A binder for this site must cover exposed nonpolar side chains while accommodating the charges that surround them. The target is a TraR/DksA family transcriptional regulator from Nocardioides, whose helices present leucine, alanine and tyrosine among aspartates, glutamate and arginines.

Target sequence: MTLKPTGAQREYLDELRSELLRAAYQRTQQLTSLSPAGLDEDPVQAAHRASVRRILDQVHEALDRMDAGTYGECVACGRLLALLDLRRRPWVDCCDTCARSSV

Starting design, an 83-residue minibinder: SPEKLEEELAKIEEKVPKEAMRHFKLLRRMVMRMARKVGEEIAEEGIKIVAEEAKKRDLEEAVKKVGEEAMKKKEEKKEEESN

Backbone model:
Amino acid sequence: MTLKPTGAQREYLDELRSELLRAAYQRTQQLTSLSPAGLDEDPVQAAHRASVRRILDQVHEALDRMDAGTYGECVACGRLLALLDLRRRPWVDCCDTCARSSV
Amino acid sequence: SPEKLEEELAKIEEKVPKEAMRHFKLLRRMVMRMARKVGEEIAEEGIKIVAEEAKKRDLEEAVKKVGEEAMKKKEEKKEEESN
Repeated sequence: MTLKPTGAQREYLDELRSELLRAAYQRTQQLTSLSPAGLDEDPVQAAHRASVRRILDQVHEALDRMDAGTYGECVACGRLLALLDLRRRPWVDCCDTCARSSV
Repeated sequence: SPEKLEEELAKIEEKVPKEAMRHFKLLRRMVMRMARKVGEEIAEEGIKIVAEEAKKRDLEEAVKKVGEEAMKKKEEKKEEESN
């Protein structure tokens, strides 16, 4: 028996889940501090708010995939995403190839 | 029990408006992680926070309060275990 689910692999996935939860918490707080997207909000601030919201949406979707058991799989082609890509951006849902192929 | 916690959260979910569902799902995940990593008693406190802020339609504030409680209680549990 040479293959064993390693504690390092489980810890890595648990760390990504913890990072996603922390990112969701922090991005939610960012949006709260920016929440008066009022009539006089300048365009730079509006673009920043939209960017924070976009990433928060992706974080929520990644957490949904963890709940469903499909996290780490490219949503377009179905196989594993690179672990280094997940470390940098744990919310991503497509491999580079599929992202380039779709508009 | 985890099942009881899930049932309590599901009752709150029935009253959560569509625009706040993303925040509610995040809160559910935070509470269930608290139950696994810290204890079910602190998770019940988290549920009370969620229920109160859902009545006020302010689940963003619930995210803040639950997050603060999770970090504080996690540190307290570590200190108790090292005694």

Every structure here, and every verdict on whether a change strengthens, weakens or maintains binding, comes from computation rather than measurement.

The binder meets the target through its helices 2 and 4. Helix 2 supplies R22, L26, R29, R33 and K37, a mostly basic face opposite the target's acidic groups. On helix 4, V63 and K64 rest against the target around Y25, T28 and Q29. Each variant is made from, and compared with, the baseline, meaning the best design so far.

## Variant 1: R29Y

R29Y, on helix 2, scores far below the starting design. The binder's arginine forms salt bridges with target D64 and D67 and lies against target L21 and L63. With tyrosine there, the complex cannot be modelled reliably, so its contacts are unknown. Lost charge pairing is a likely cause, since a neutral ring cannot balance the aspartates.

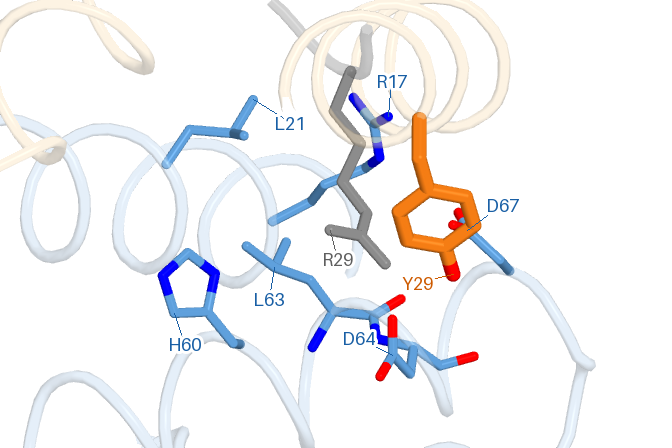
R29Y overlaid on the baseline's pose, with the old side chain gray, the new one orange and target residues, including L21, L63, D64 and D67, blue. Here and below, any dashes link polar atoms that lie close in one sampled model; the discussion ignores those that don't recur across predictions.

## Variant 2: R33E

Predicted binding is weaker with R33E, one turn along the same helix. Binder R33 pairs with target D14, hydrogen-bonds to S18 and leans on S18 and L21. The variant has no dependable modelled placement, but glutamate would plausibly be repelled by the aspartate that arginine attracts. The starting design remains the baseline.

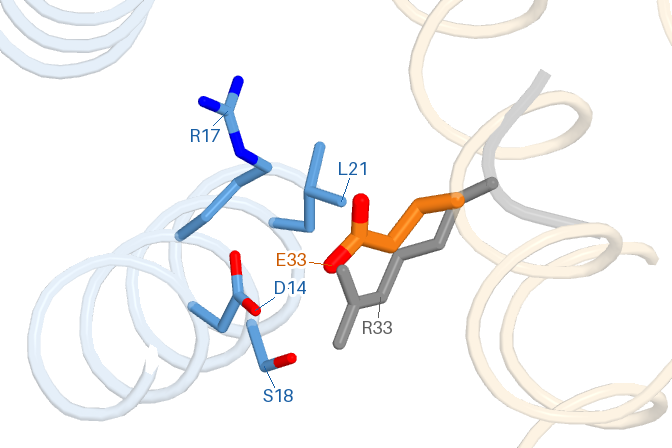
R33E beside target D14, R17, S18 and L21.

## Variant 3: L26Y

L26Y is predicted to destabilize the complex severely. This helix 2 leucine nestles against target A24 and H60, and no trustworthy arrangement emerges for its replacement. Tyrosine is longer, more rigid and polar at its tip, so it may simply not fit the space that leucine fills. Leucine stays.

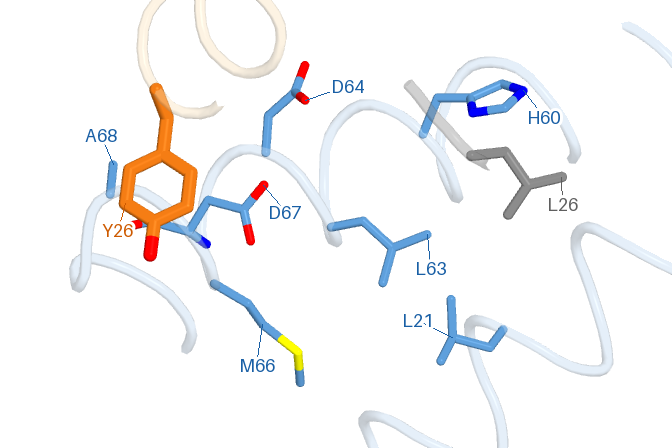
L26Y superimposed on the baseline's pose, near target L21, H60, L63, D64 and D67.

## Variant 4: R33F

The R33F variant is expected to be a stronger binder. It gives up arginine's salt bridge to target D14 and hydrogen bond to S18, and lays a ring across target D14, R17, S18 and L21. Elsewhere, binder K37 settles against target D14 and binder M71 against target R22, while binder R29 loses touch with target L21.

Even charged residues have hydrocarbon segments, and covering these along with a leucine may be worth more than polar bonds that must compete with water. That reading also fits glutamate, which offers little nonpolar surface. R33F joins the baseline.

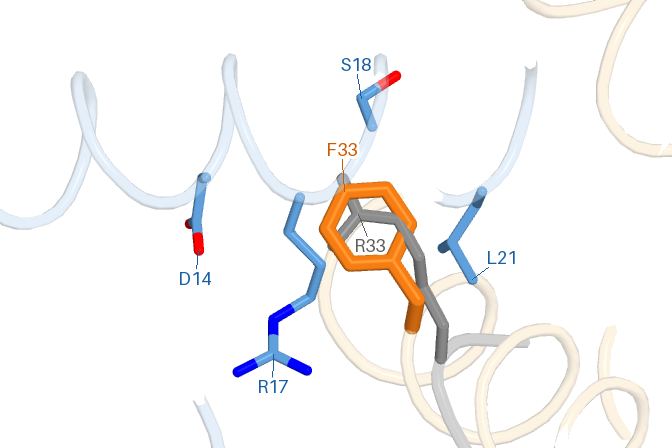
R33F with target D14, R17, S18 and L21.

## Variant 5: K74L

K74L, on helix 4, is predicted to be helpful. The lysine has no consistent partner on the target, and the leucine only grazes target S18. Nearby, binder M71 gains contact with target L21, while binder V63 parts from target Y25. Leucine's own contact seems too slight to explain the gain; it may instead steady the helix or help position M71. The change is carried forward with R33F.

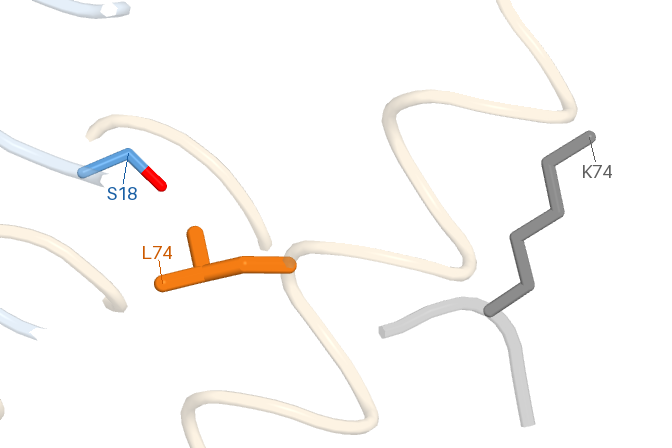
K74L near target S18, with the previous binder overlaid on the new pose.

## Variant 6: M71E

M71E leaves predicted binding about the same. From helix 4, methionine spreads over target L21, R22 and Y25. Glutamate stays against R22, forms a salt bridge with it and hydrogen-bonds to Y25, but no longer reaches L21. Binder E60 also gains a backbone hydrogen bond with target Q29, and binder V63 returns to target Y25. The new interactions appear to offset the lost nonpolar cover, and the baseline keeps methionine.

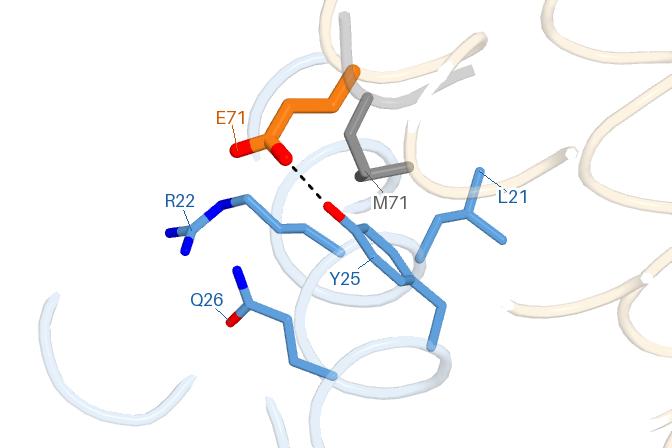
M71E among target L21, R22, Y25 and Q26.

## Variant 7: E60L

E60L, also on helix 4, scores level with the baseline. Glutamate only brushes target T32, whereas leucine rests more fully against it. This spot lies toward the edge of the site, where a little more contact may shield too little surface to matter. The change is not adopted.

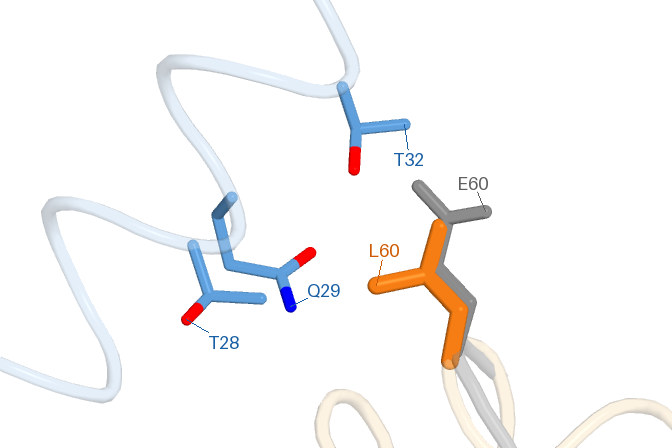
E60L alongside target T28, Q29 and T32.

## Variant 8: E68K

Reversing a helix 4 charge with E68K is predicted to be harmless, though no help. Glutamate and lysine both make only glancing contact with target Y25. Neither has a charged partner on the target, which probably explains why the sign matters so little. The binder retains E68.

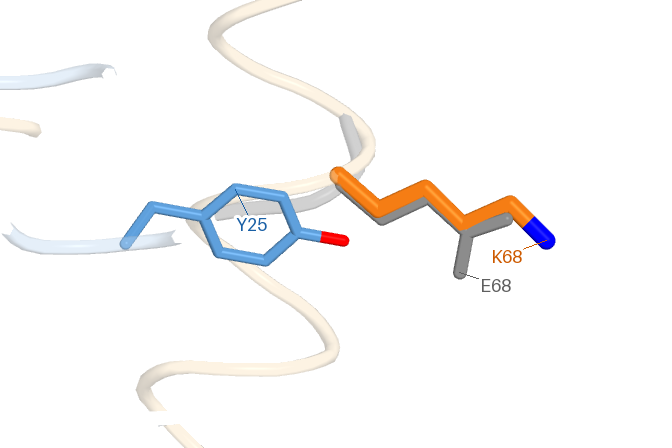
E68K next to target Y25.

## Variant 9: K64L

K64L is predicted to stabilize the complex. On helix 4, lysine lies against target Q29 alone, while leucine extends the contact to T28 and T32. Threonine methyl groups and the carbon stem of glutamine offer a modest nonpolar patch, which may suit an uncharged, branched side chain better than one whose tip needs water. K64L enters the baseline alongside R33F and K74L.

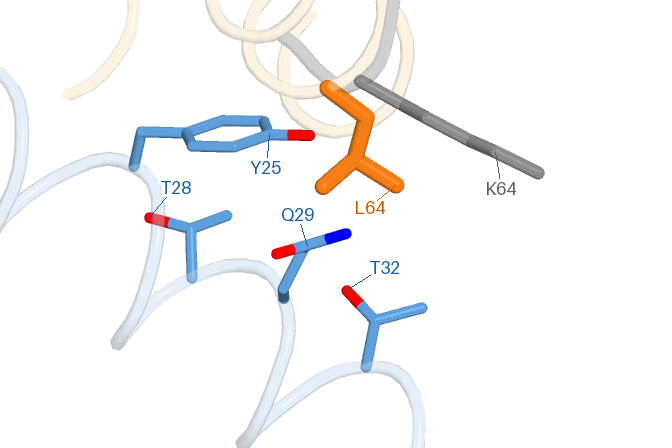
K64L facing target Y25, T28, Q29 and T32.

## Variant 10: A70L

With A70L, the design is expected to bind about as well as before. The small helix 4 alanine makes no lasting contact with the target, and leucine reaches target L21. Binder F33 and M71 already touch that residue, so there may be little left to gain by covering it further. Alanine is kept.

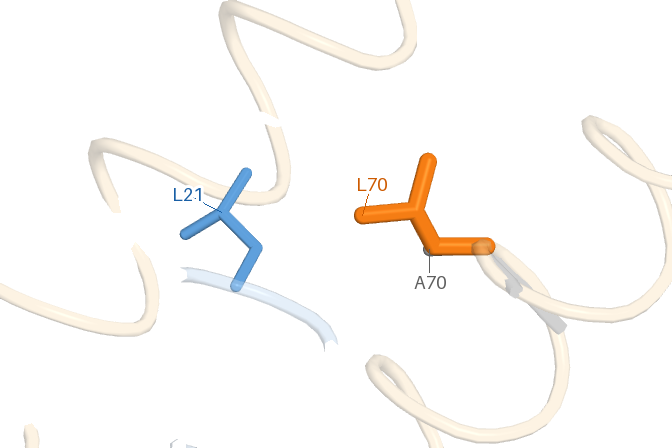
A70L and target L21.

## Variant 11: E69L

E69L is predicted to be neutral. Neither glutamate nor leucine at this helix 4 position engages the target in any sustained way. Added hydrophobicity presumably earns nothing when there is no surface to bury it against, and the baseline is unchanged.

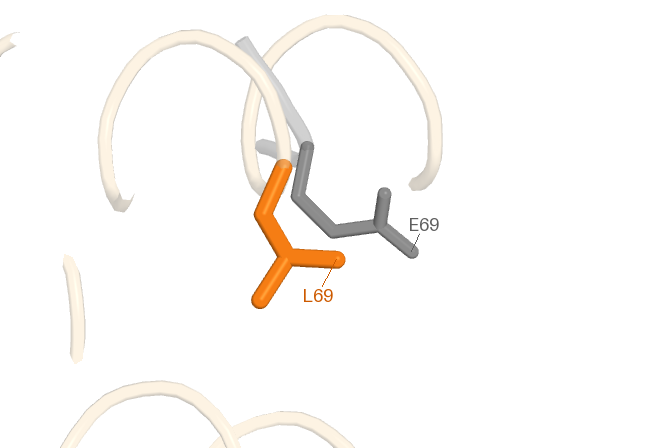
E69L, with no target residue near enough to be shown.

## Variant 12: R22L

Back on helix 2, R22L scores on a par with the baseline. The binder's arginine forms a salt bridge with target D57 and lies against target H60; leucine preserves only the histidine contact. The bridge therefore seems to contribute little, perhaps because water satisfies these charges nearly as well as they satisfy each other. Arginine remains in place.

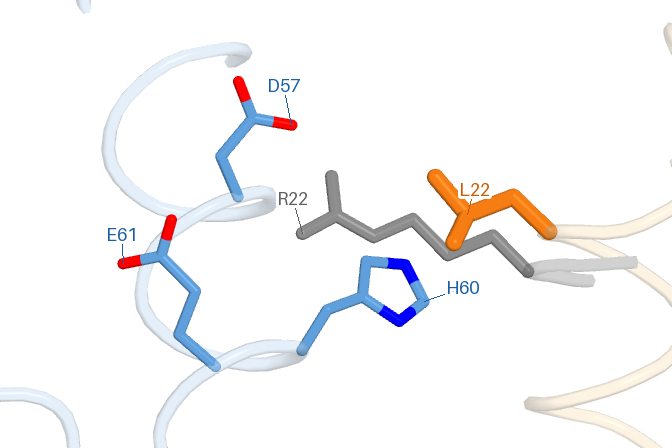
Binder R22L opposite target D57, H60 and E61.

## Variant 13: E75Q

Predicted binding holds steady with E75Q. This helix 4 glutamate just skims target R22, and glutamine, similar in size but uncharged, has no persistent target contact. Opposite charges that meet so loosely probably add little to the interface. The change is set aside.

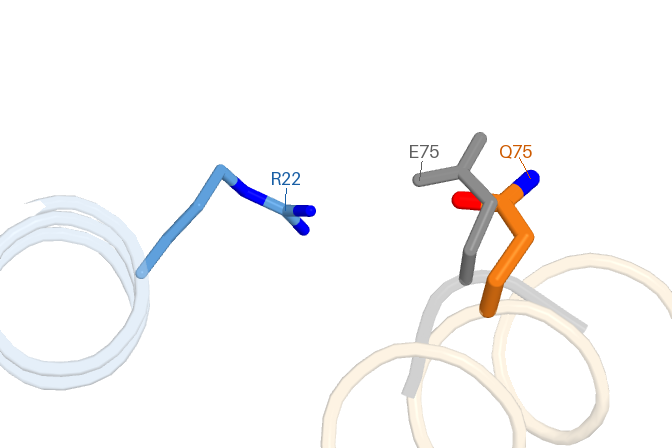
E75Q in the vicinity of target R22.

## Variant 14: R29L

R29L is expected to give a much weaker binder. Leucine maintains the contact from helix 2 to target L63 but cannot reproduce the salt bridges to D64 and D67. In addition, binder M30 loses contact with target Y25, and binder K78 comes near the similarly charged target R22.

An aromatic and an aliphatic replacement both fare badly at position 29, which points to arginine's pairing with the aspartates as the important feature. The contrast with binder positions 22 and 33 suggests that salt bridges differ greatly in value. R29 stays.

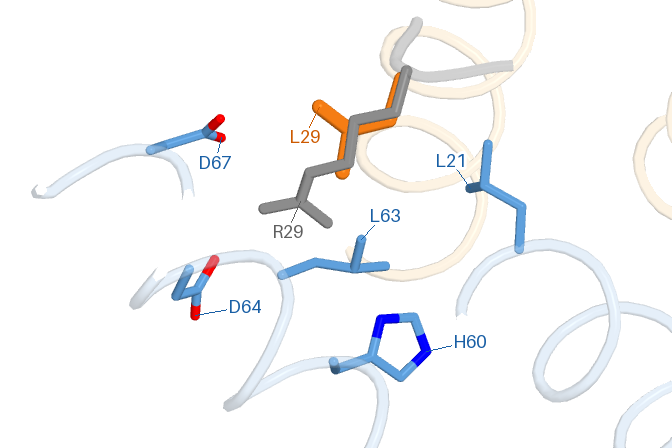
R29L amid target L21, H60, L63, D64 and D67.

## Variant 15: L64V

Shortening the side chain with L64V is predicted to be neither helpful nor harmful. Leucine spans target T28, Q29 and T32, whereas valine touches only Q29. Other contacts shift too: binder E60 closes on target T28 and T32, and binder V63 on target Y25, while binder M30 and M71 lose target Y25 and L21, respectively.

Since valine matches leucine with a footprint like lysine's, the earlier gain may owe more to nonpolar character than to reach, though its helix 4 neighbours may also compensate. The baseline keeps leucine.

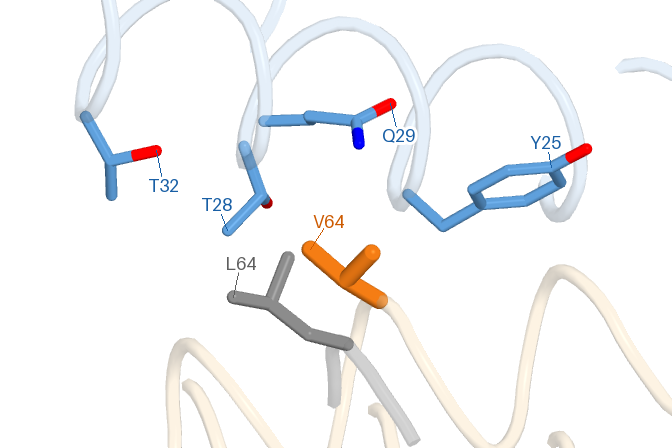
L64V beside target Y25, T28, Q29 and T32.

## Variant 16: R22N

R22N scores about the same as the baseline. On helix 2, the short, neutral asparagine loses the salt bridge to target D57 and keeps only a faint contact with target H60. Taken with R22L, this suggests that neither charge nor close packing matters much at this position. The change is not carried forward.

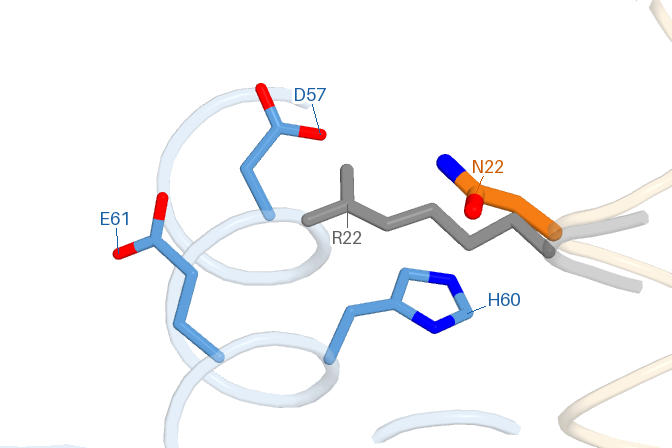
Binder R22N with target D57, H60 and E61.

## The resulting design and what the target favors

The best design combines R33F+K64L+K74L. It scores far above the start, and its interface is modelled with confidence.

Final sequence: SPEKLEEELAKIEEKVPKEAMRHFKLLRRMVMFMARKVGEEIAEEGIKIVAEEAKKRDLEEAVLKVGEEAMKKLEEKKEEESN

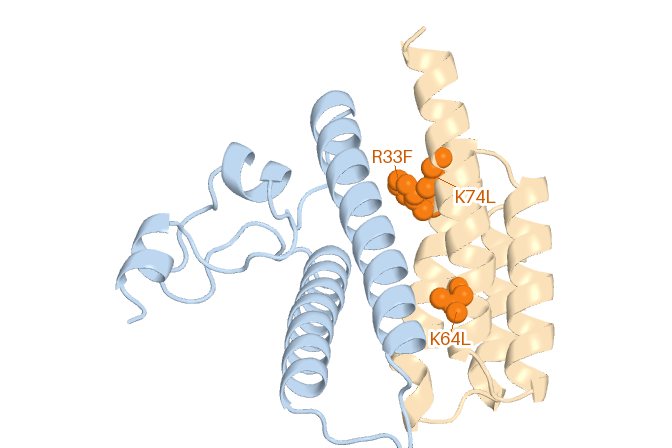
The whole final complex, with the target pale blue, the binder pale orange and the side chains of R33F+K64L+K74L as orange spheres.

The predictions favor a binder that combines well-placed charge pairing with fitted nonpolar contacts. On helix 2, that means arginine at 29 for target D64 and D67, leucine at 26 against target A24 and H60, and phenylalanine at 33 across the target surface from D14 to L21. On helix 4, they favor a branched nonpolar residue, leucine or valine, at 64 beside target Q29, and leucine over lysine at 74, possibly for an indirect reason.

Binder position 71 accepts either methionine's packing or glutamate's polar bonds, and positions 22, 60, 68, 69, 70 and 75 are indifferent to the replacements tried. The predictions argue against trading the arginine at 29 for an uncharged side chain, enlarging 26 to tyrosine, or placing an acid at 33 next to target D14.